The target is a bacterial transcriptional regulator of the TetR family.

Target sequence: MRLRGQKTTYHHGDLRRGLMEAAMTLIDIRGRHALTMREAARRAGVSEAAPYRHFANLDELLGAVAIEGYEILIDDLEAVGSAKAVRETYLAFARDFPGRYELMFGRLGDRKSATKRKRLAAEVAELTERAGGLAALHGEASLALAGLTP

Starting nanobody, numbered sequentially along the chain: QVQLVESGGGLVQAGGSLRLSCAASRRDFSNLRFAWFRQAPGKEREFVAKIGRGGRYTTYGDSVKGRFTISRDNAEYLVYLQMDSLKPEDTAVYYCAANERFFYLFSPDNFAYWGQGTQVTVSS

The two are predicted to dock like this:
Amino acid sequence: MRLRGQKTTYHHGDLRRGLMEAAMTLIDIRGRHALTMREAARRAGVSEAAPYRHFANLDELLGAVAIEGYEILIDDLEAVGSAKAVRETYLAFARDFPGRYELMFGRLGDRKSATKRKRLAAEVAELTERAGGLAALHGEASLALAGLTP
Amino acid sequence: QVQLVESGGGLVQAGGSLRLSCAASRRDFSNLRFAWFRQAPGKEREFVAKIGRGGRYTTYGDSVKGRFTISRDNAEYLVYLQMDSLKPEDTAVYYCAANERFFYLFSPDNFAYWGQGTQVTVSS
Repeated sequence: MRLRGQKTTYHHGDLRRGLMEAAMTLIDIRGRHALTMREAARRAGVSEAAPYRHFANLDELLGAVAIEGYEILIDDLEAVGSAKAVRETYLAFARDFPGRYELMFGRLGDRKSATKRKRLAAEVAELTERAGGLAALHGEASLALAGLTP
Repeated sequence: QVQLVESGGGLVQAGGSLRLSCAASRRDFSNLRFAWFRQAPGKEREFVAKIGRGGRYTTYGDSVKGRFTISRDNAEYLVYLQMDSLKPEDTAVYYCAANERFFYLFSPDNFAYWGQGTQVTVSS
């Protein structure tokens, strides 16, 4: 296999991880529309071609970001025990990471991740049952993010 | 203010093991996410491992995967790095880092709190 791209100050031995970090940061700051493969490469400090070694297209990168978001949210929810703490943890995630939150619960074209995303969402639903359930919390978070709650 | 203190570093022969500990001085330990970084002389600080609040979410740097294990004890306010099958290339100062937020924890810039570091030296 022929390697392409240049060495960078970023840890080149884990380019996939670097691209994920760049994507997640960009999405939360400027929304998913600001993310392109070119911009991810630029922020990771690699050539424009290098991301394609890890992600066939932008949809695959977005799918991977969504999965990572679910795994982090699940880990946070598992760390707390009361219904109040579960609710507060869920809403804080959405407030603090609005771009990745909207990505996680929005439409994604990436079929490769679809089954895993559905399974992880079901796990979130289970962890939020004591706090009113996923649908209620998602509705509350979505209205708040849209500026539509008092 | 969170203070982090690393311990457990030392000199060990190649193939040996060490366990590093990171003690947090605040009662907010359960709200923190932790990582280990390391820095060899003349090199940039390298991500080693990270762990989420619940202890389930863990990620490792490629160079240590399969050999190192990160864990946490929320009752004792301790984070551990078990280092097995040590190589001379693992020689570095190891740093415990922490953050209160959900940020993706690969870059040192994403961590608000840092320990002073503990030296690990692996002789051939």

All structures and effects on binding are computational predictions, not measurements.

Round 1 introduces Arg101→Tyr + Phe102→Leu in the binder's CDR3. Arg101 forms a salt bridge with target Asp96, and Phe102 grazes target Arg100. With these mutations, predicted binding comes out about equal to that of the starting design, which remains the baseline. Tyr101 has no stable contact, and neighboring binder residues lose packing on target Phe97 and hydrogen bonds to Glu21. Leu102 settles against target Ile72, a hydrophobic gain that may offset the losses.

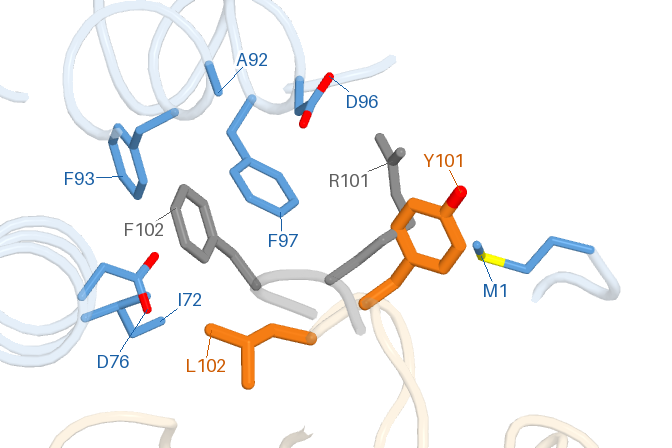
Arg101→Tyr + Phe102→Leu near target Ile72, Asp96 and Phe97, with old side chains gray, new ones orange and target residues blue. Only one of the repeated predictions is pictured each time, with dashes for its possible hydrogen bonds; the text goes by what most predictions agree on, which may be fewer bonds.

Round 2 tests Arg53→His + Tyr104→Asn. The backbone of Arg53, in CDR2, hydrogen-bonds to target Asp75, while Tyr104, in CDR3, brushes target Glu21. Modelled in complex with the target, the variant is seemingly a weaker binder. His53 adds contacts with target Asp75, Glu78 and Ala79, but the pose shifts, separating binder Tyr57 from target Glu68 and breaking the backbone bond from binder Arg56 to Asp75. These losses may outweigh the local gain.

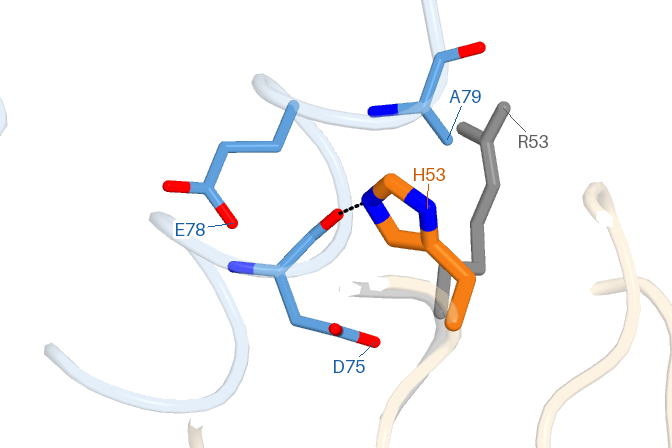
Arg53→His beside target Asp75, Glu78 and Ala79, with the old binder superposed on the new pose.

Round 3 makes Tyr57→Pro + Phe106→Leu. Tyr57, in CDR2, lies across target Glu68, Glu71, Ile72 and Asp75, hydrogen-bonding to Glu68 and, through its backbone, to Asp75. Phe106, in CDR3, rests on target Arg17 and Glu21. Under this pair, predicted binding is far worse. No reliable complex emerges. Proline lacks both the aromatic ring and a backbone amide hydrogen, a plausible cause, although Leu106 may contribute.

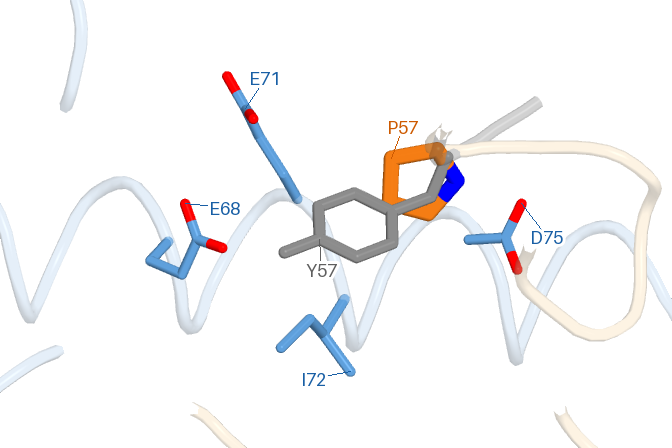
Tyr57→Pro superposed on the earlier pose, with target Glu68, Glu71, Ile72 and Asp75.

Round 4 combines Arg53→His + Gly55→Arg + Asn110→Phe. Arg53 bonds to target Asp75, which Gly55 only skims, and Asn110 in CDR3 hydrogen-bonds to target Glu21. Relative to the baseline, the set is predicted to strongly disfavor complex formation. The binder cannot be placed with confidence, so contacts offer no explanation. The CDR2 turn may need the flexibility of glycine.

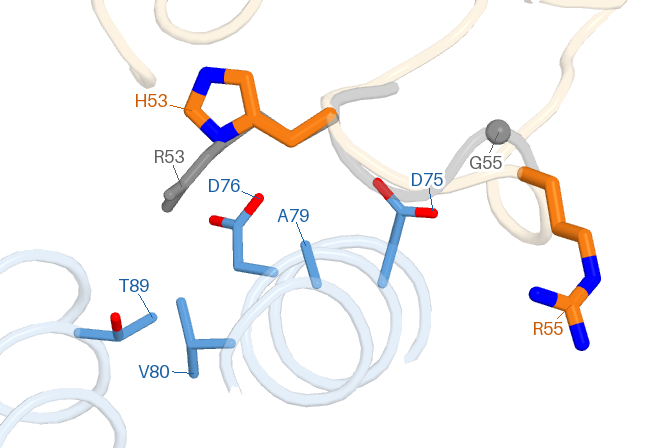
Arg53→His + Gly55→Arg near target Asp75, Asp76 and Ala79.

Round 5 introduces Arg33→Ser + Phe103→Tyr. Arg33, in CDR1, forms a salt bridge with target Asp76, and Phe103, in CDR3, leans on target Phe97. The pair leaves the nanobody a stronger predicted binder and enters the baseline. Ser33 makes no lasting contact, while Tyr103 keeps Phe97 and reaches target Met1. Binder Arg56 gains a salt bridge to target Glu71, and binder Leu105 meets target Glu21 as Asn110 releases it. The benefit may lie partly in these indirect adjustments.

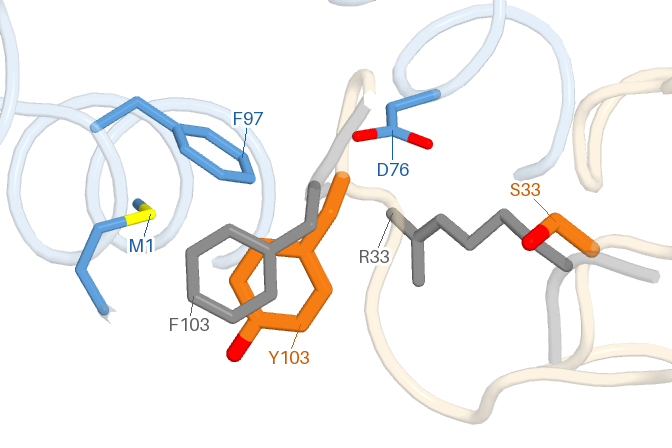
Arg33→Ser + Phe103→Tyr with target Met1, Asp76 and Phe97.

Round 6 tests Thr58→Ile + Phe106→Thr. Thr58, in CDR2, has no stable contact, whereas Phe106 lies against target Arg17 and Glu21, with a backbone hydrogen bond to the latter. With these mutations, computed binding comes out stronger, and both are carried forward. Ile58 still has no partner. In a shifted pose, Thr106 keeps the backbone bond and adds a side-chain bond to Glu21, and binder Tyr104 bonds to target Thr25. A hydroxyl probably suits the Glu21 carboxylate better than a phenyl ring does, though neither mutation is tested alone.

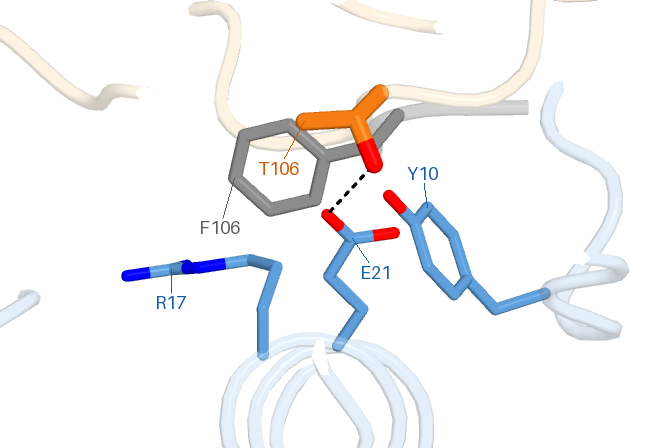
Phe106→Thr with target Tyr10, Arg17 and Glu21.

Round 7 makes Tyr57→Leu + Phe102→Leu + Asp109→Glu. Tyr57 retains its original contacts, Phe102 now sits among target Asp76, Thr89, Ala92, Phe93 and Phe97, and Asp109 in CDR3 pairs with target Lys7. The modelled variant is seemingly a much weaker binder. Leu57 holds target Ile72 and Asp75 but loses Glu68 and Glu71, while Leu102 and Glu109 make only glancing contact. Leucine lacks the reach and hydroxyl of Tyr57, which may explain part of the decline.

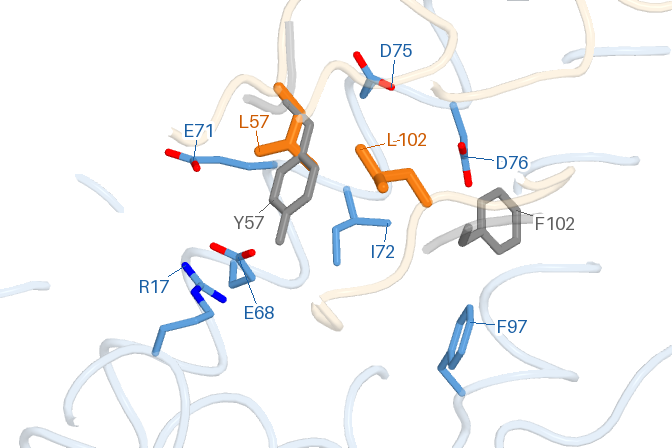
Tyr57→Leu + Phe102→Leu near target Glu68, Ile72, Asp75 and Phe97.

Round 8 combines Arg56→Lys + Tyr57→Leu + Leu105→Phe. Arg56, in CDR2, forms salt bridges with target Glu71, Glu78 and Glu123, Tyr57 bonds to target Glu68, and Leu105, in CDR3, touches target Gln6 and Glu21. Under these mutations, predicted binding is far worse. The pose moves, Lys56 bridges only to Glu78, Leu57 misses Glu68, and Phe105 retains only Glu21. Lysine keeps the charge but probably cannot span the acidic cluster as the broad guanidinium group does.

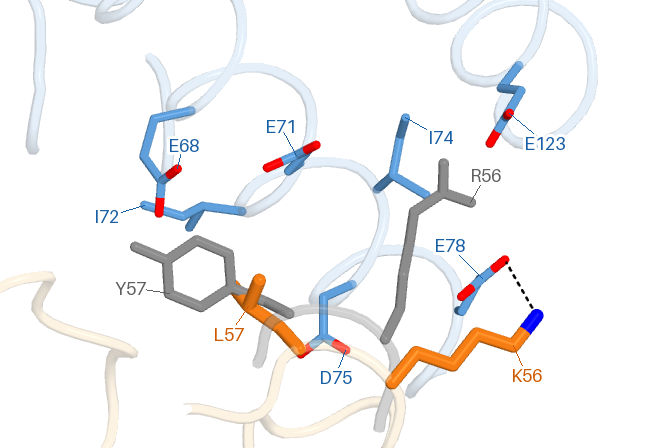
Arg56→Lys + Tyr57→Leu with target Glu68, Glu71, Glu78 and Glu123.

Round 9 introduces Arg53→Asp + Phe102→Ile + Ser107→Arg. In this baseline Arg53 bonds to target Asp75, pairs with Asp76 and touches Ala79. Phe102 lies by target Phe93 and Phe97, and Ser107 in CDR3 has no regular partner. Relative to the baseline, the set seems to strongly disfavor the modelled complex. No dependable pose is found. Repulsion between Asp53 and the target's aspartates is one possible cause.

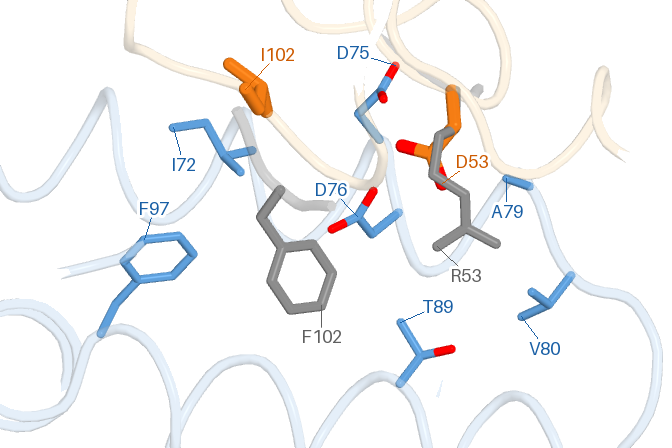
Arg53→Asp + Phe102→Ile superposed on the earlier pose, near target Asp75, Asp76 and Phe97.

Round 10 tests Arg53→Lys + Phe102→Thr + Leu105→Val. Arg53 and Phe102 both contact target Asp76 and its surroundings, and Leu105 touches target Gln6 and Glu21. The mutations leave the nanobody about as good a predicted binder, and the baseline stands. In a shifted pose, Lys53 keeps only the backbone bond to target Asp75, and Val105 stays on Glu21. Thr102 meets target Ile72 and hydrogen-bonds to Asp76, perhaps compensating for the lost salt bridge and aromatic packing.

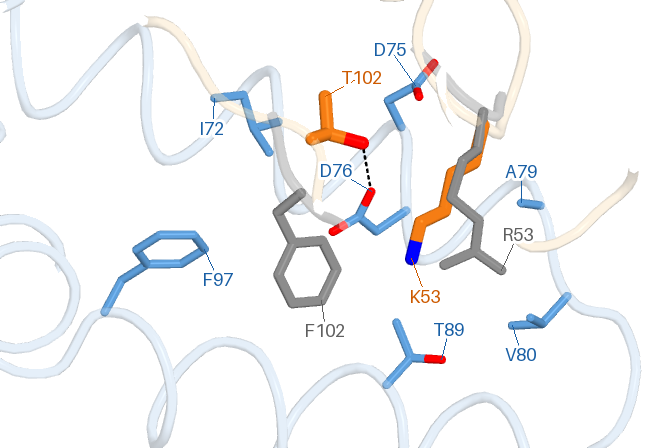
Arg53→Lys + Phe102→Thr with target Ile72, Asp75 and Asp76.

Round 11 makes Arg53→Phe + Arg101→His. The arginines form salt bridges with target Asp76 and Asp96, respectively, although Arg101 also lies near target Arg95. With this pair, predicted binding comes out far weaker than for the baseline. The complex is too uncertain to assign contacts, but removing two positive charges probably reduces attraction to this acidic surface.

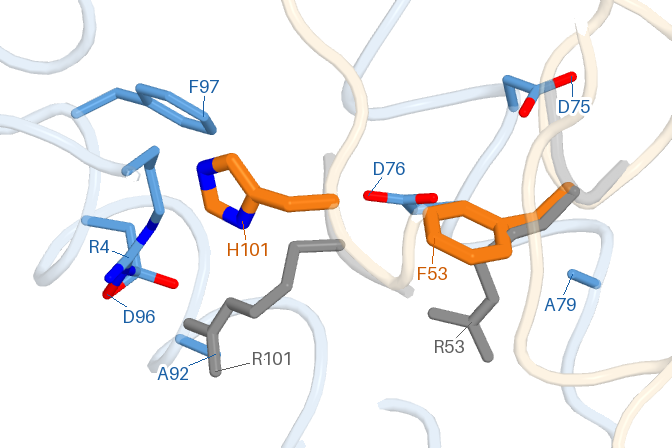
Arg53→Phe + Arg101→His superposed on the earlier pose, near target Asp75, Asp76 and Asp96.

Round 12 combines Thr59→Ser + Arg101→Tyr + Leu105→Ile. Thr59, in CDR2, grazes target Arg17, Arg101 pairs with target Asp96, and Leu105 rests on target Gln6 and Glu21. Modelled with the target, this variant appears a much weaker binder. Ser59 still grazes Arg17, Tyr101 finds no partner, Ile105 keeps only Glu21, and binder Tyr104 loses its bond to target Thr25. The missing salt bridge may matter, but Tyr101 is tolerated in round 1, so any penalty appears to depend on context.

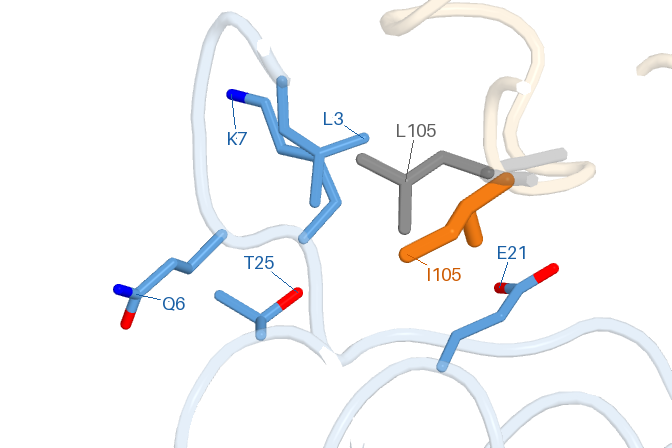
Leu105→Ile with target Gln6, Glu21 and Thr25.

Round 13 introduces Arg56→Phe + Tyr57→Gln + Phe102→Pro. Arg56 and Tyr57 grip the target helix from Glu68 to Glu78, and Phe102 contacts the patch around target Phe93. Under this set, computed binding is far worse. No credible pose results, plausibly because the Arg56 salt bridges and the Tyr57 ring disappear together while proline constrains CDR3.

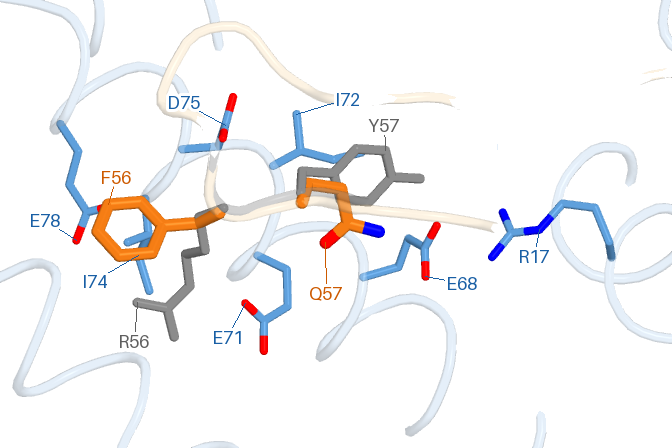
Arg56→Phe + Tyr57→Gln superposed on the earlier pose, with target Glu68, Glu71, Asp75 and Glu78.

Round 14 tests Phe102→Ser + Tyr104→Gly + Asp109→Glu. Phe102 occupies the same patch, and Asp109 pairs with target Lys7. Tyr104 lies against target Glu21, Met24, Phe97 and Arg100, hydrogen-bonding to Thr25 and Arg100. Relative to the baseline, the set is predicted to favor complex formation, and it is carried forward. Ser102 makes only slight contact and Glu109 none that persists. However, the pose shifts, and the backbones of binder Gly104 and Tyr103 bond to target Arg17 and Arg100, respectively, with Tyr103 also regaining Phe97. Removing two bulky rings may let the main chain approach the target.

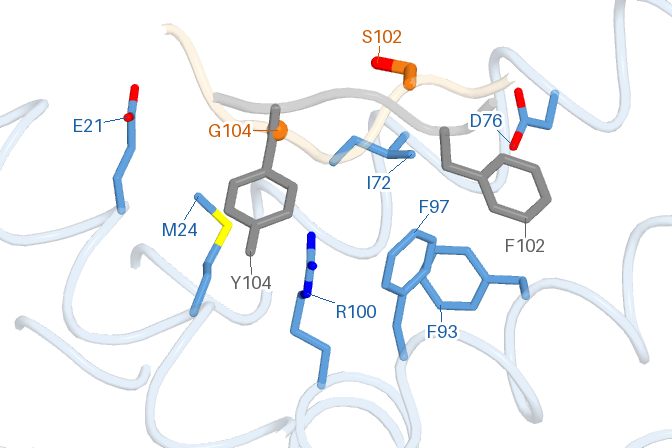
Phe102→Ser + Tyr104→Gly near target Glu21, Met24, Phe97 and Arg100.

Round 15 makes Glu100→Thr + Asn110→Tyr, at two CDR3 positions without stable target contacts in the baseline. The pair leaves the nanobody a weaker predicted binder. Thr100 remains unengaged and Tyr110 merely brushes target Thr25, so the contacts do not explain the result.

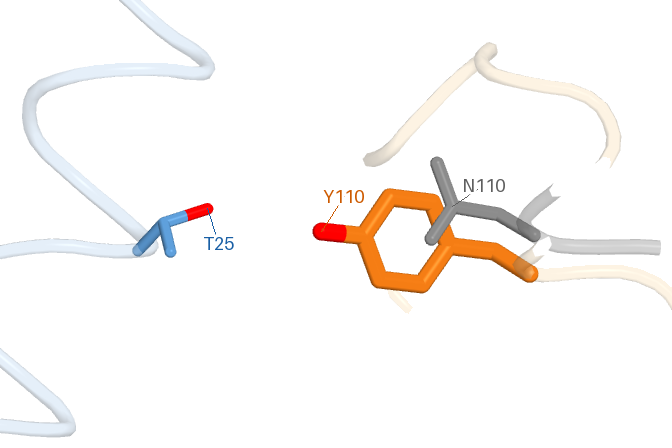
Asn110→Tyr beside target Thr25.

Round 16 combines Leu105→Gly + Asn110→Tyr. Leu105 rests on target Glu21, while Asn110 has no regular partner. With these mutations, predicted binding comes out far weaker. Gly105 scarcely reaches Glu21, and binder Tyr103 loses its backbone bond to target Arg100. New hydrogen bonds, from Tyr110 to target Thr25 and from binder Ser102 to target Asp75 and Asp76, do not compensate. Consecutive glycines at 104 and 105 may make the loop too mobile.

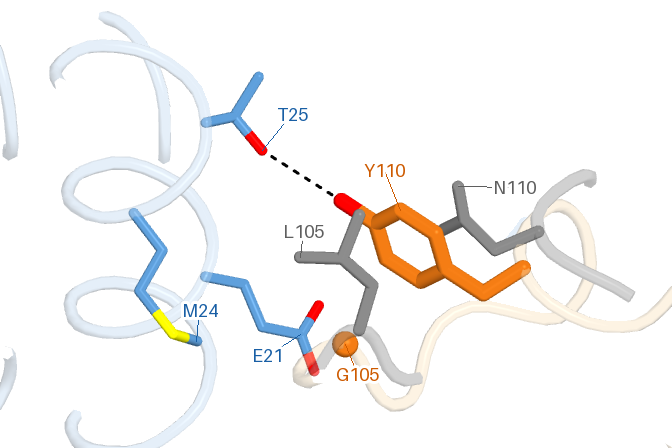
Leu105→Gly + Asn110→Tyr with target Glu21, Met24 and Thr25.

Round 17 tests Ser33→Tyr + Leu105→Gly. Ser33 has no lasting contact, and Leu105 lies on target Glu21. The modelled variant is seemingly a weaker binder. Tyr33 gains a hydrogen bond to target Asp76, but Gly105 again loses most of its contact with Glu21. Together with round 16, this suggests that a side chain at 105 is useful, although neither round isolates it.

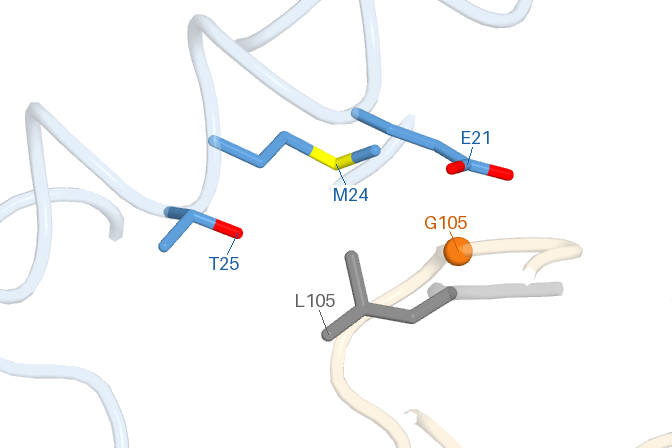
Leu105→Gly near target Glu21, Met24 and Thr25.

The best design is that of round 14, which is predicted to bind far better than the starting nanobody and has a confidently modelled interface. It carries Arg33→Ser + Thr58→Ile + Phe102→Ser + Phe103→Tyr + Tyr104→Gly + Phe106→Thr + Asp109→Glu.

Final sequence: QVQLVESGGGLVQAGGSLRLSCAASRRDFSNLSFAWFRQAPGKEREFVAKIGRGGRYITYGDSVKGRFTISRDNAEYLVYLQMDSLKPEDTAVYYCAANERSYGLTSPENFAYWGQGTQVTVSS

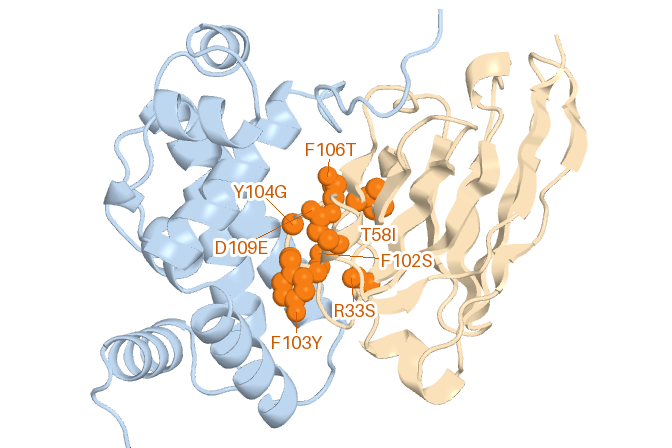
The final complex, with the target pale blue, the binder pale orange and side chains that differ from the start as orange spheres.

Because every round changes several residues, preferences at single positions remain inferences. The predictions favor a CDR2 that matches the target's acidic helix, with backbone hydrogen bonds from binder residues 53 to 57 converging on target Asp75. Binder position 53 does best with a positive side chain, 56 with an arginine that spans target Glu71, Glu78 and Glu123, and 57 with a tyrosine that covers target Ile72 and bonds to Glu68.

In CDR3, the predictions favor Arg101 against target Asp96, Tyr103 against target Phe97, and Leu105 and the hydroxyl-bearing Thr106 against target Glu21. Small residues at 102 and 104 do well together, apparently by allowing backbone bonds to target Arg17 and Arg100. Changes to avoid are those that accompany weaker predicted binding: removing the positive charge at 53, replacing Arg56 or Tyr57, reducing Leu105 to glycine, and placing an aromatic ring at 110.